# Loop substitutions in a nanobody against an exonuclease domain-containing protein

A lone lysine, the only one in the target sequence, sits on a strand close to a leucine and a tyrosine, placing a positive charge beside hydrophobic side chains. The target was an exonuclease domain-containing protein from Euteleostomi, and the sequence may represent just one domain of it.

Target sequence: MAGSREVVAMDCEMVGLGPLRESGLARCSLVNVYGAVLYDKFIRPEGEITDYRTRVSGVTPQHMVGATPFAVARLEVPFPSSPTAAEL

The binder was a nanobody (VHH) with this starting sequence: QVQLQESGGGLVQAGGSLRLSCAASGRSISGYTLGWFRQAPGKEREFVAAVFLFGGGTYNADSVKGRFTISRDNAKNTVSLQMNSLKPEDTAVYYCAADRIGGIISNEYKYWGQGTQVTVSS

Backbone model:
């Protein structure tokens, strides 16, 4: 049951990046058809975080300490190609 | 529970090559992300390379990019690290590691081998 690798749901939290506070991926979780968590990590987006959006995202500066770099997260999770970090 | 055993370490001159192997037993590696880490005397353990469970992509630390290649062989239940153009700075104990959700951070890995020594002389 919990051994299936097929992803059926993805949930992400976003923070604001750069001077325009564009959305960037800061946390991602994936579950399979049985509801087992296959992935749940904080992700350090590329660029400067200018707005953690903590009240809605739950992401804090402490979560970014040791977080998985976005370039790595893209390899850990087989997403469709995305032009920006915000779209993972 | 998966048990991991590294082999292939040894002494090599700078510019040389080695191939490390990590044999797994207890479970198939097809369900795992596999990584290589290394630790030099007096340094923290550092990430070297990984092959990921989803998608099968690989990632190398910048310090070894272009020189080291990680590969998995699910049929033989092994993961390997081909190490080319070795430098004295590559001298370390090399560990293989496995986890379903492993990445480039050592505490993400539950299963570890006991390590194999690689020594690169100038």
């Amino acid at each position: 049951m919990a051994g299936s690798r097929e992803v059926v749901a993805m949930d992400c939290e976003m923070v604001g990046l750069g001077p325009l506070r564009e959305s960037g991926l800061a946390r991602c979780s994936l579950v399979n058809v049985y509801g087992a968590v296959l992935y749940d990590k904080f992700i350090r987006p590329e660029g400067e975080i200018t707005d953690y959006r903590t009240r809605v995202s739950g992401v804090t500066p402490q979560h970014m300490v040791g977080a998985t770099p976005f370039a790595v997260a893209r390899l850990e999770v087989p997403f469709p190609s995305s032009p920006t970090a915000a779209e993972l | 529970q998966v048990q991991l055993q590294e082999s292939g370490g040894g002494l090599v001159q700078a510019g040389g090559s080695l191939r490390l192997s990590c044999a797994a037993s207890g479970r198939s590696i097809s369900g795992y992300t596999l990584g290589w880490f290394r630790q030099a005397p007096g340094k923290e353990r550092e990430f070297v390379a990984a092959v990921f469970l989803f998608g099968g992509g690989t990632y190398n630390a910048d310090s070894v990019k272009g020189r080291f290649t990680i590969s998995r062989d699910n049929a033989k239940n092994t993961v390997s690290l081909q190490m080319n153009s070795l430098k004295p700075e590559d001298t370390a104990v090399y560990y293989c590691a496995a986890d379903r959700i492993g990445g480039i951070i050592s505490n993400e890995y539950k299963y570890w081998g006991q390590g194999t020594q690689v020594t690169v002389s100038s």

All structures here were computed models of target and binder, and the outcomes are predictions drawn from them rather than measurements. Residues are numbered sequentially along each chain, not by an antibody scheme. Each trial was made on the best design so far, beginning with the starting nanobody, which the model could not place on the target with confidence.

## Trial 1: Y59L, G102V and G103N

Combining Y59L in CDR2 with G102V and G103N in CDR3 made the nanobody less likely to bind, by the model. The substitutions removed an aromatic ring and added side chains at two flexible glycines. Neither version had a reliable pose, so contacts could not explain the result, and the starting design was kept.

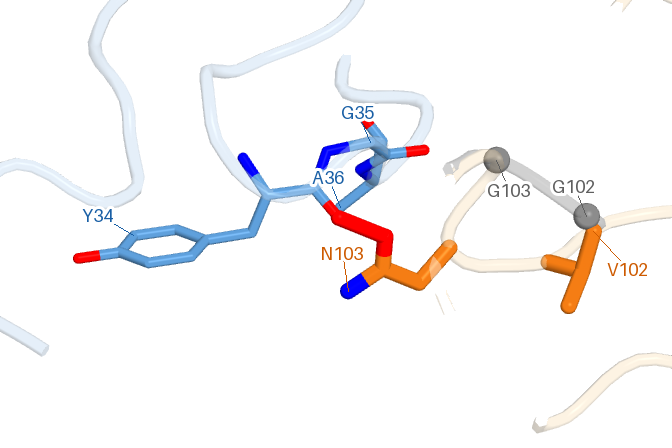
Binder substitutions G102V and G103N, with the old binder laid onto the new pose, showing old side chains in gray, new ones in orange and target Y34, G35 and A36 in blue. Throughout, dashed lines are the polar contacts of just the one model drawn; the discussion ignores those that don't recur across predictions.

## Trial 2: G103L

G103L, alone in CDR3, lowered the predicted likelihood of binding. Leucine adds hydrophobic bulk and restricts the backbone more than glycine, but the placement remained too uncertain to tell whether either mattered.

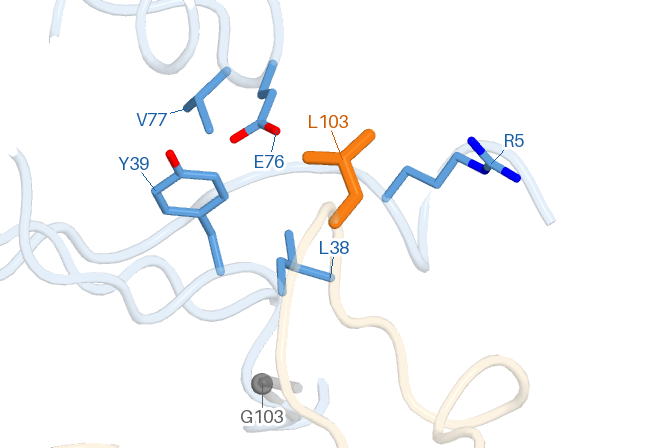
G103L with target R5, L38, Y39, E76 and V77, the old binder overlaid on the new pose.

## Trial 3: F52W, F54Q and G55I

With F52W, F54Q and G55I in CDR2, the model judged binding less likely. One ring grew, another gave way to a polar amide, and a glycine became a branched hydrophobic residue. No trustworthy pose emerged, and the loss could not be assigned to any one substitution.

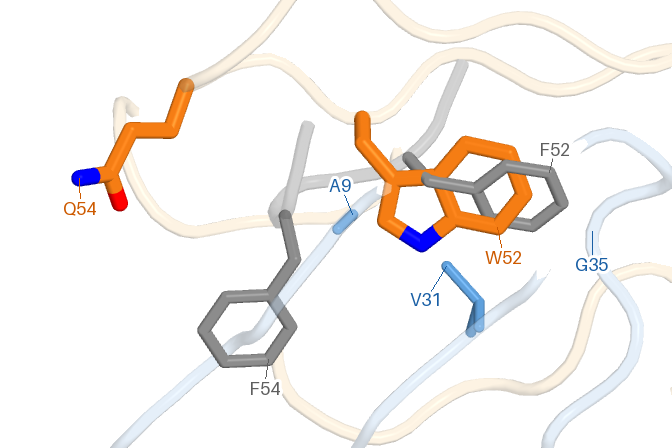
F52W and F54Q with target A9, V31 and G35, the old binder overlaid on the new pose.

## Trial 4: Y59W

Y59W left the nanobody about as likely to bind as before, by the model. Exchanging a phenol for the larger indole kept this CDR2 position aromatic without settling where the binder sat. The tyrosine stayed.

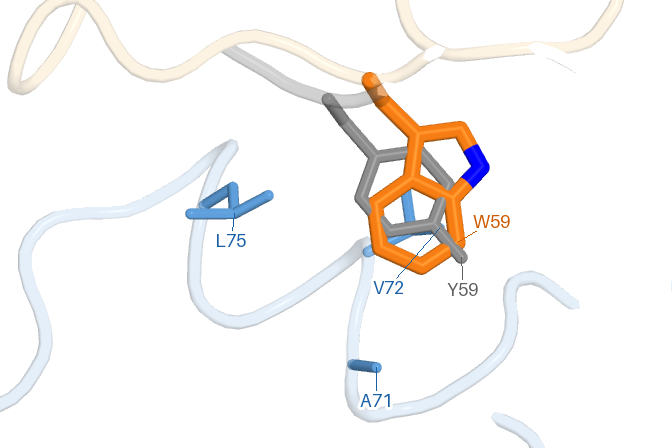
Y59W with target A71, V72 and L75.

## Trial 5: Y59F

Y59F gave a design that was predicted to be less likely to bind. Phenylalanine lacks only tyrosine's hydroxyl, and tryptophan had been tolerated, so a ring bearing a polar group may have been preferable here. There were no dependable contacts against which to check that inference.

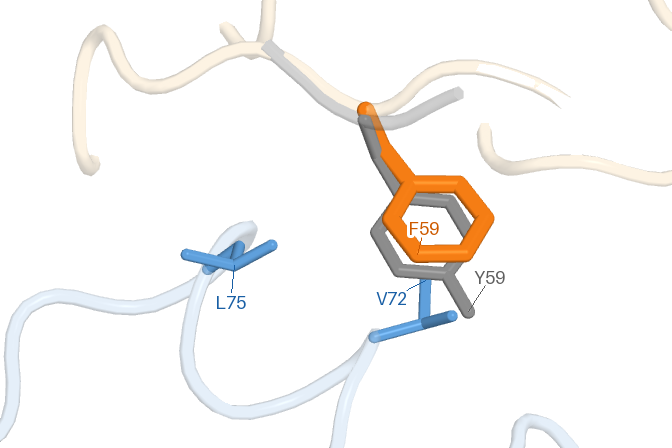
Y59F with target V72 and L75.

## Trial 6: G102S

The modelled chance of binding fell with G102S in CDR3. Even a small side chain can exclude backbone conformations open to glycine, which might apply to the earlier valine too. With both poses uncertain, this remained a conjecture.

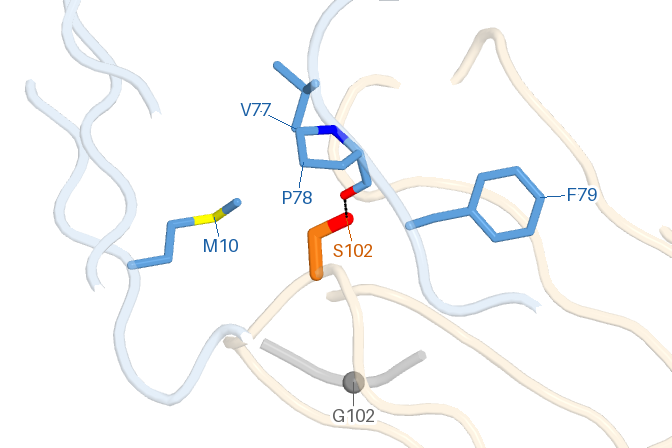
G102S with target M10, V77, P78 and F79, the old binder overlaid on the new pose.

## Trial 7: G103Y

The model rated the G103Y variant less likely to bind. Tyrosine and leucine had now each fared worse than glycine here, suggesting a need for flexibility or small size, though no reliable interface showed why. The starting nanobody remained the best design so far.

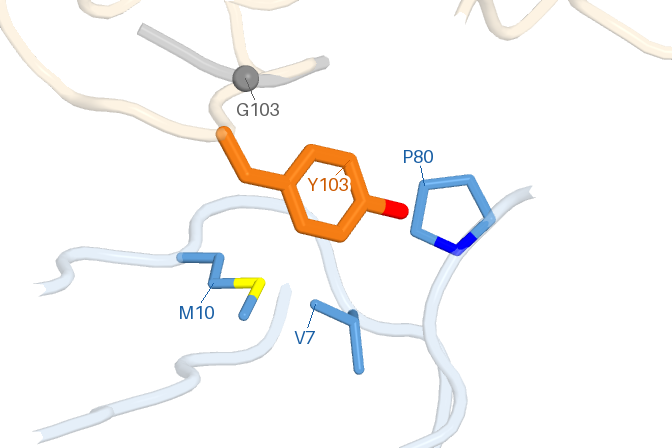
G103Y with target V7, M10 and P80, the old binder overlaid on the new pose.

## Trial 8: I105Y

I105Y in CDR3 made the nanobody far more likely to bind, by the model. The isoleucine version had lacked a credible pose, whereas binder Y105 lay against target G66 and formed a hydrogen bond to the backbone of target A67.

Both target residues belong to a loop, where glycine's lack of a side chain can leave the main chain accessible. Tyrosine plausibly suited this surface by offering a flat ring and a polar hydroxyl, neither of which isoleucine has. I105Y was carried forward.

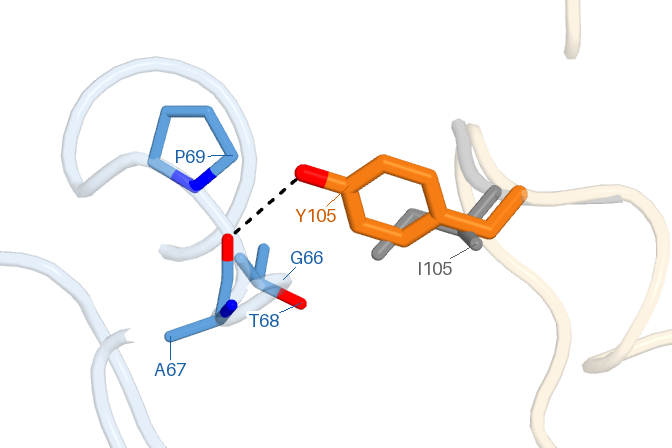
I105Y with target G66, A67, T68 and P69.

## Trial 9: F52H

After F52H in CDR2, binding was predicted to be far less likely. Binder F52 had rested against L75 and E76 on a target helix, and with histidine the model could no longer place the nanobody confidently. The smaller, more polar ring was probably a poor partner for the leucine and the hydrocarbon portion of the glutamate. F52 was retained.

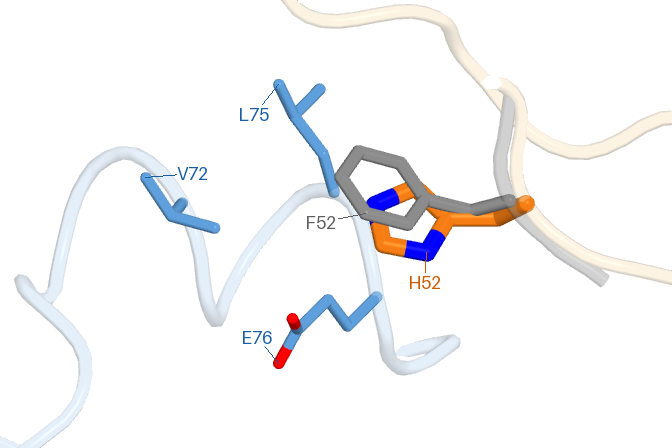
F52H with target V72, L75 and E76, the variant overlaid on the earlier pose.

## Trial 10: I101P

I101P in CDR3 raised the predicted likelihood of binding. Binder I101 had contacted L38, Y39 and K41 in the target's strand region, and proline kept only the last two. Elsewhere, binder F54 gained a contact with target S4.

Proline restricts the backbone, so it may have held CDR3 in a shape that fitted the target, outweighing the lost contact. The design with I101P and I105Y became the best design so far.

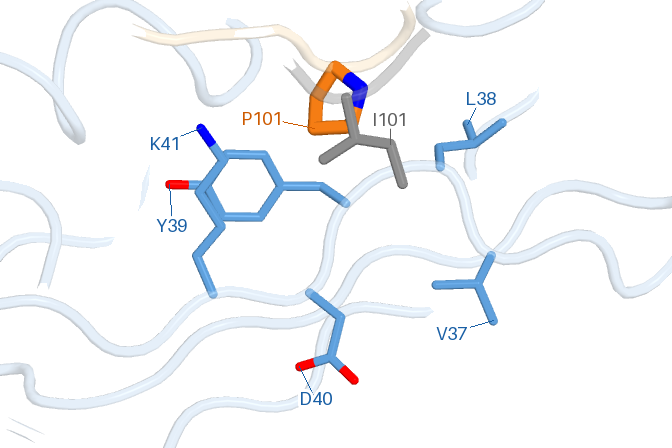
I101P with target V37, L38, Y39, D40 and K41.

## Trial 11: E108W

With E108W in CDR3, the nanobody was far less likely to bind, according to the model. Binder E108 had formed a salt bridge with target K41, the lone lysine, while tryptophan merely leaned against it. Binder L53 picked up a contact with target R5, and binder F54 lost its contact with target S4.

The likeliest reading was that a large neutral ring could not replace the negative charge paired with the lysine. The glutamate was kept.

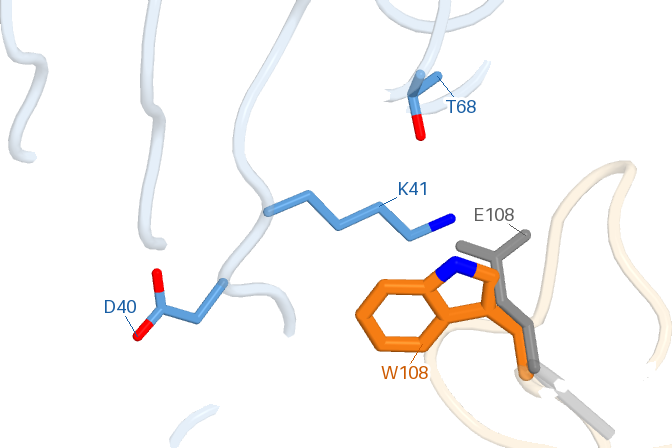
E108W with target D40, K41 and T68.

## Trial 12: Y105L

Y105L reduced the modelled chance of binding. The tyrosine had covered target G66 and hydrogen-bonded to the backbone of target A67, but leucine only grazed G66 and made no such bond. Together with the original isoleucine, this suggested that aliphatic bulk suited the loop less well, although it did not separate the value of the ring from that of the hydroxyl. Y105 stayed.

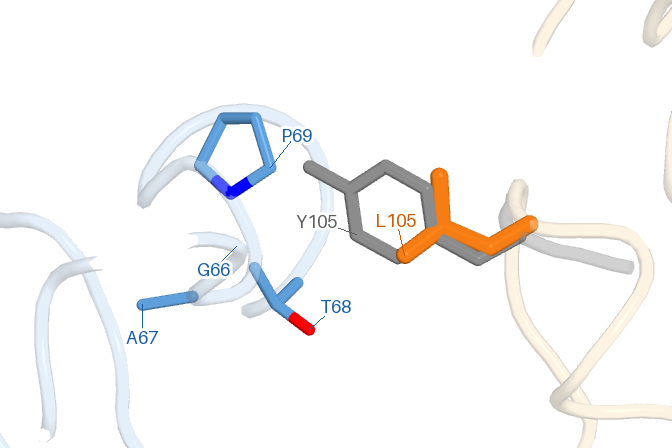
Y105L with target G66, A67, T68 and P69.

## Trial 13: F52Y

The F52Y variant was far less likely to bind, by the model. In the best design so far, binder F52 lay against target V72, L75 and E76. Tyrosine held on to L75 and E76 but lost V72, and nearby binder F54 lost its packing against target S4 and E76.

The only chemical difference was a hydroxyl. It may have been hard to accommodate against this largely hydrophobic helix face, disturbing the neighbouring part of CDR2. The substitution was dropped.

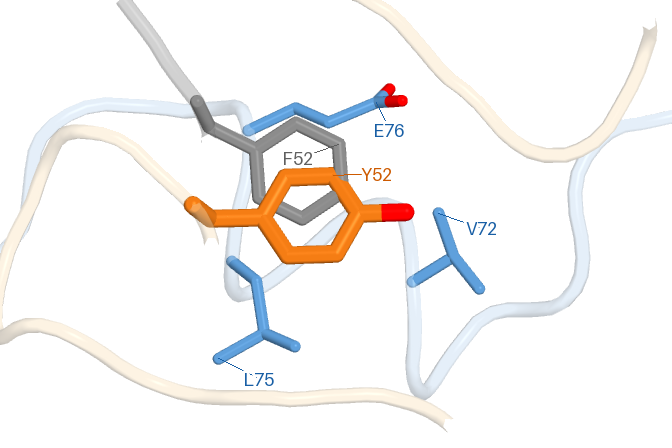
F52Y with target V72, L75 and E76.

## Trial 14: F52N

F52N sharply lowered the predicted likelihood of binding. Where phenylalanine had engaged target V72, L75 and E76, the short amide left the nanobody without a dependable pose. Histidine, tyrosine and asparagine differ in size but are all more polar than phenylalanine, so a preference for a nonpolar ring would account for all three results. F52 again stayed.

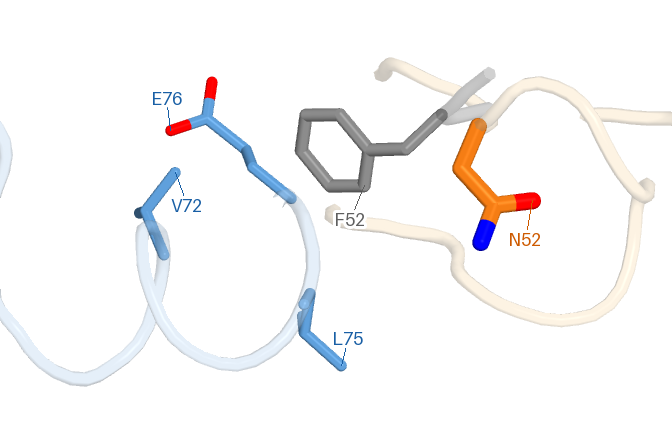
F52N with target V72, L75 and E76, the variant overlaid on the earlier pose.

## Trial 15: L53R, G55N and T58I

Together, L53R, G55N and T58I in CDR2 made binding more likely, by the model. Binder L53 had only brushed target M1, whereas R53 formed a salt bridge with E6 in a helix near the target's N-terminus. Binder G55 had made no consistent contact, and N55 now lay against target M1. Binder position 58 just skimmed target L75 both before and after.

Binder F54 also gained target Y39 while giving up its packing against S4 and E76, and binder P101 lost its contact with target K41. The new charge pair and the contact with M1 were plausible reasons for the gain, but no substitution was tested alone. All three were carried forward.

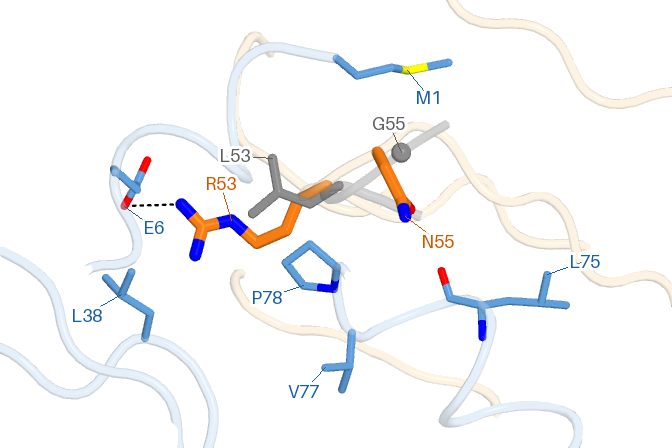
L53R and G55N with target M1, E6, L38, L75, V77 and P78.

## Trial 16: R53E, N55D and G103R

R53E and N55D in CDR2, with G103R in CDR3, left the nanobody far less likely to bind in the model. Beforehand, binder R53 had paired with target E6, N55 had met target M1, and G103 had lightly touched target K41 and E76. The variant could not be placed with confidence.

Two acidic side chains may have been repelled by target E6, while arginine at 103 may have crowded the interface or been repelled by target K41. These effects could not be separated, and none of the substitutions was kept.

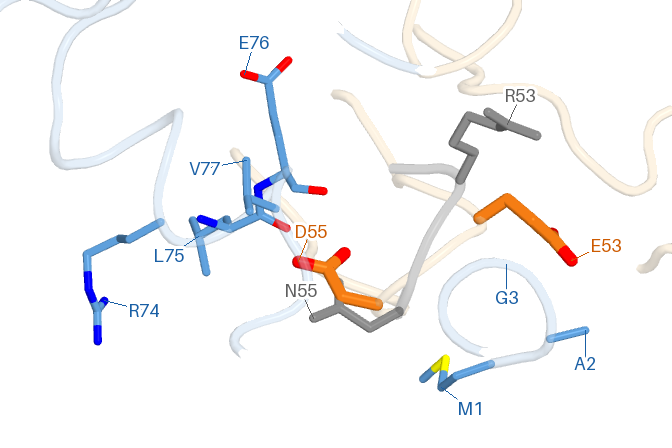
R53E and N55D with target M1, A2, G3, R74, L75, E76 and V77, the variant overlaid on the earlier pose.

## The final design

The best design overall came from trial 15 and carried L53R, G55N, T58I, I101P and I105Y. By the model, it was far more likely to bind than the starting nanobody, and its interface was predicted with confidence.

Final sequence: QVQLQESGGGLVQAGGSLRLSCAASGRSISGYTLGWFRQAPGKEREFVAAVFRFNGGIYNADSVKGRFTISRDNAKNTVSLQMNSLKPEDTAVYYCAADRPGGIYSNEYKYWGQGTQVTVSS

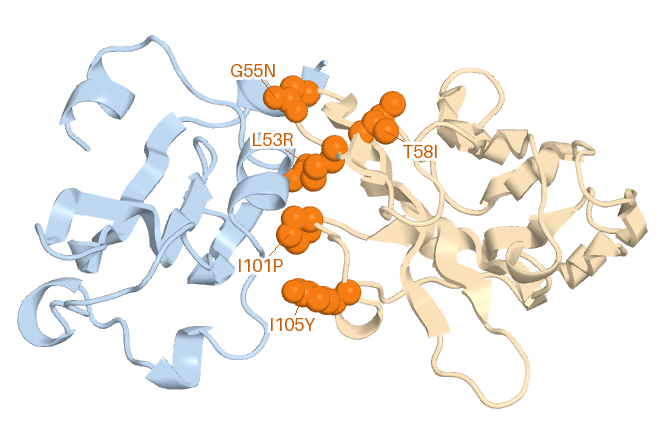
The whole final complex, with the target in pale blue, the binder in pale orange and the side chains that differ from the start as orange spheres.

## What this target wants from a binder

The predictions favored hydrophobic packing built around the aromatic residues of CDR2. Binder F52 lay on the target helix at V72, L75 and E76, joined by binder Y59 on V72 and L75 and, from CDR3, binder I104 on P69 and V72. Binder F54 nestled among target G3, V7, L30, L38, Y39 and P78 and made a backbone-to-backbone hydrogen bond with target S4, though it was never substituted alone.

Around that packing, the model favored an acidic side chain at binder position 108 for target K41, and tyrosine at 105 for the target loop at G66 and A67. It preferred proline to isoleucine at 101, against target Y39, next to binder G102 and its backbone hydrogen bond to target K41. Arginine at 53 for target E6 and asparagine at 55 for target M1 were favored as part of a group that included T58I.

The predictions argued most strongly against more polar side chains at binder position 52, trading the charge at 108 for aromatic bulk, and combining acidic residues at 53 and 55 with arginine at 103. Aliphatic residues at 105 were also disfavored. Glycines at 102 and 103 appeared best left alone, although most of that evidence came from designs with uncertain poses.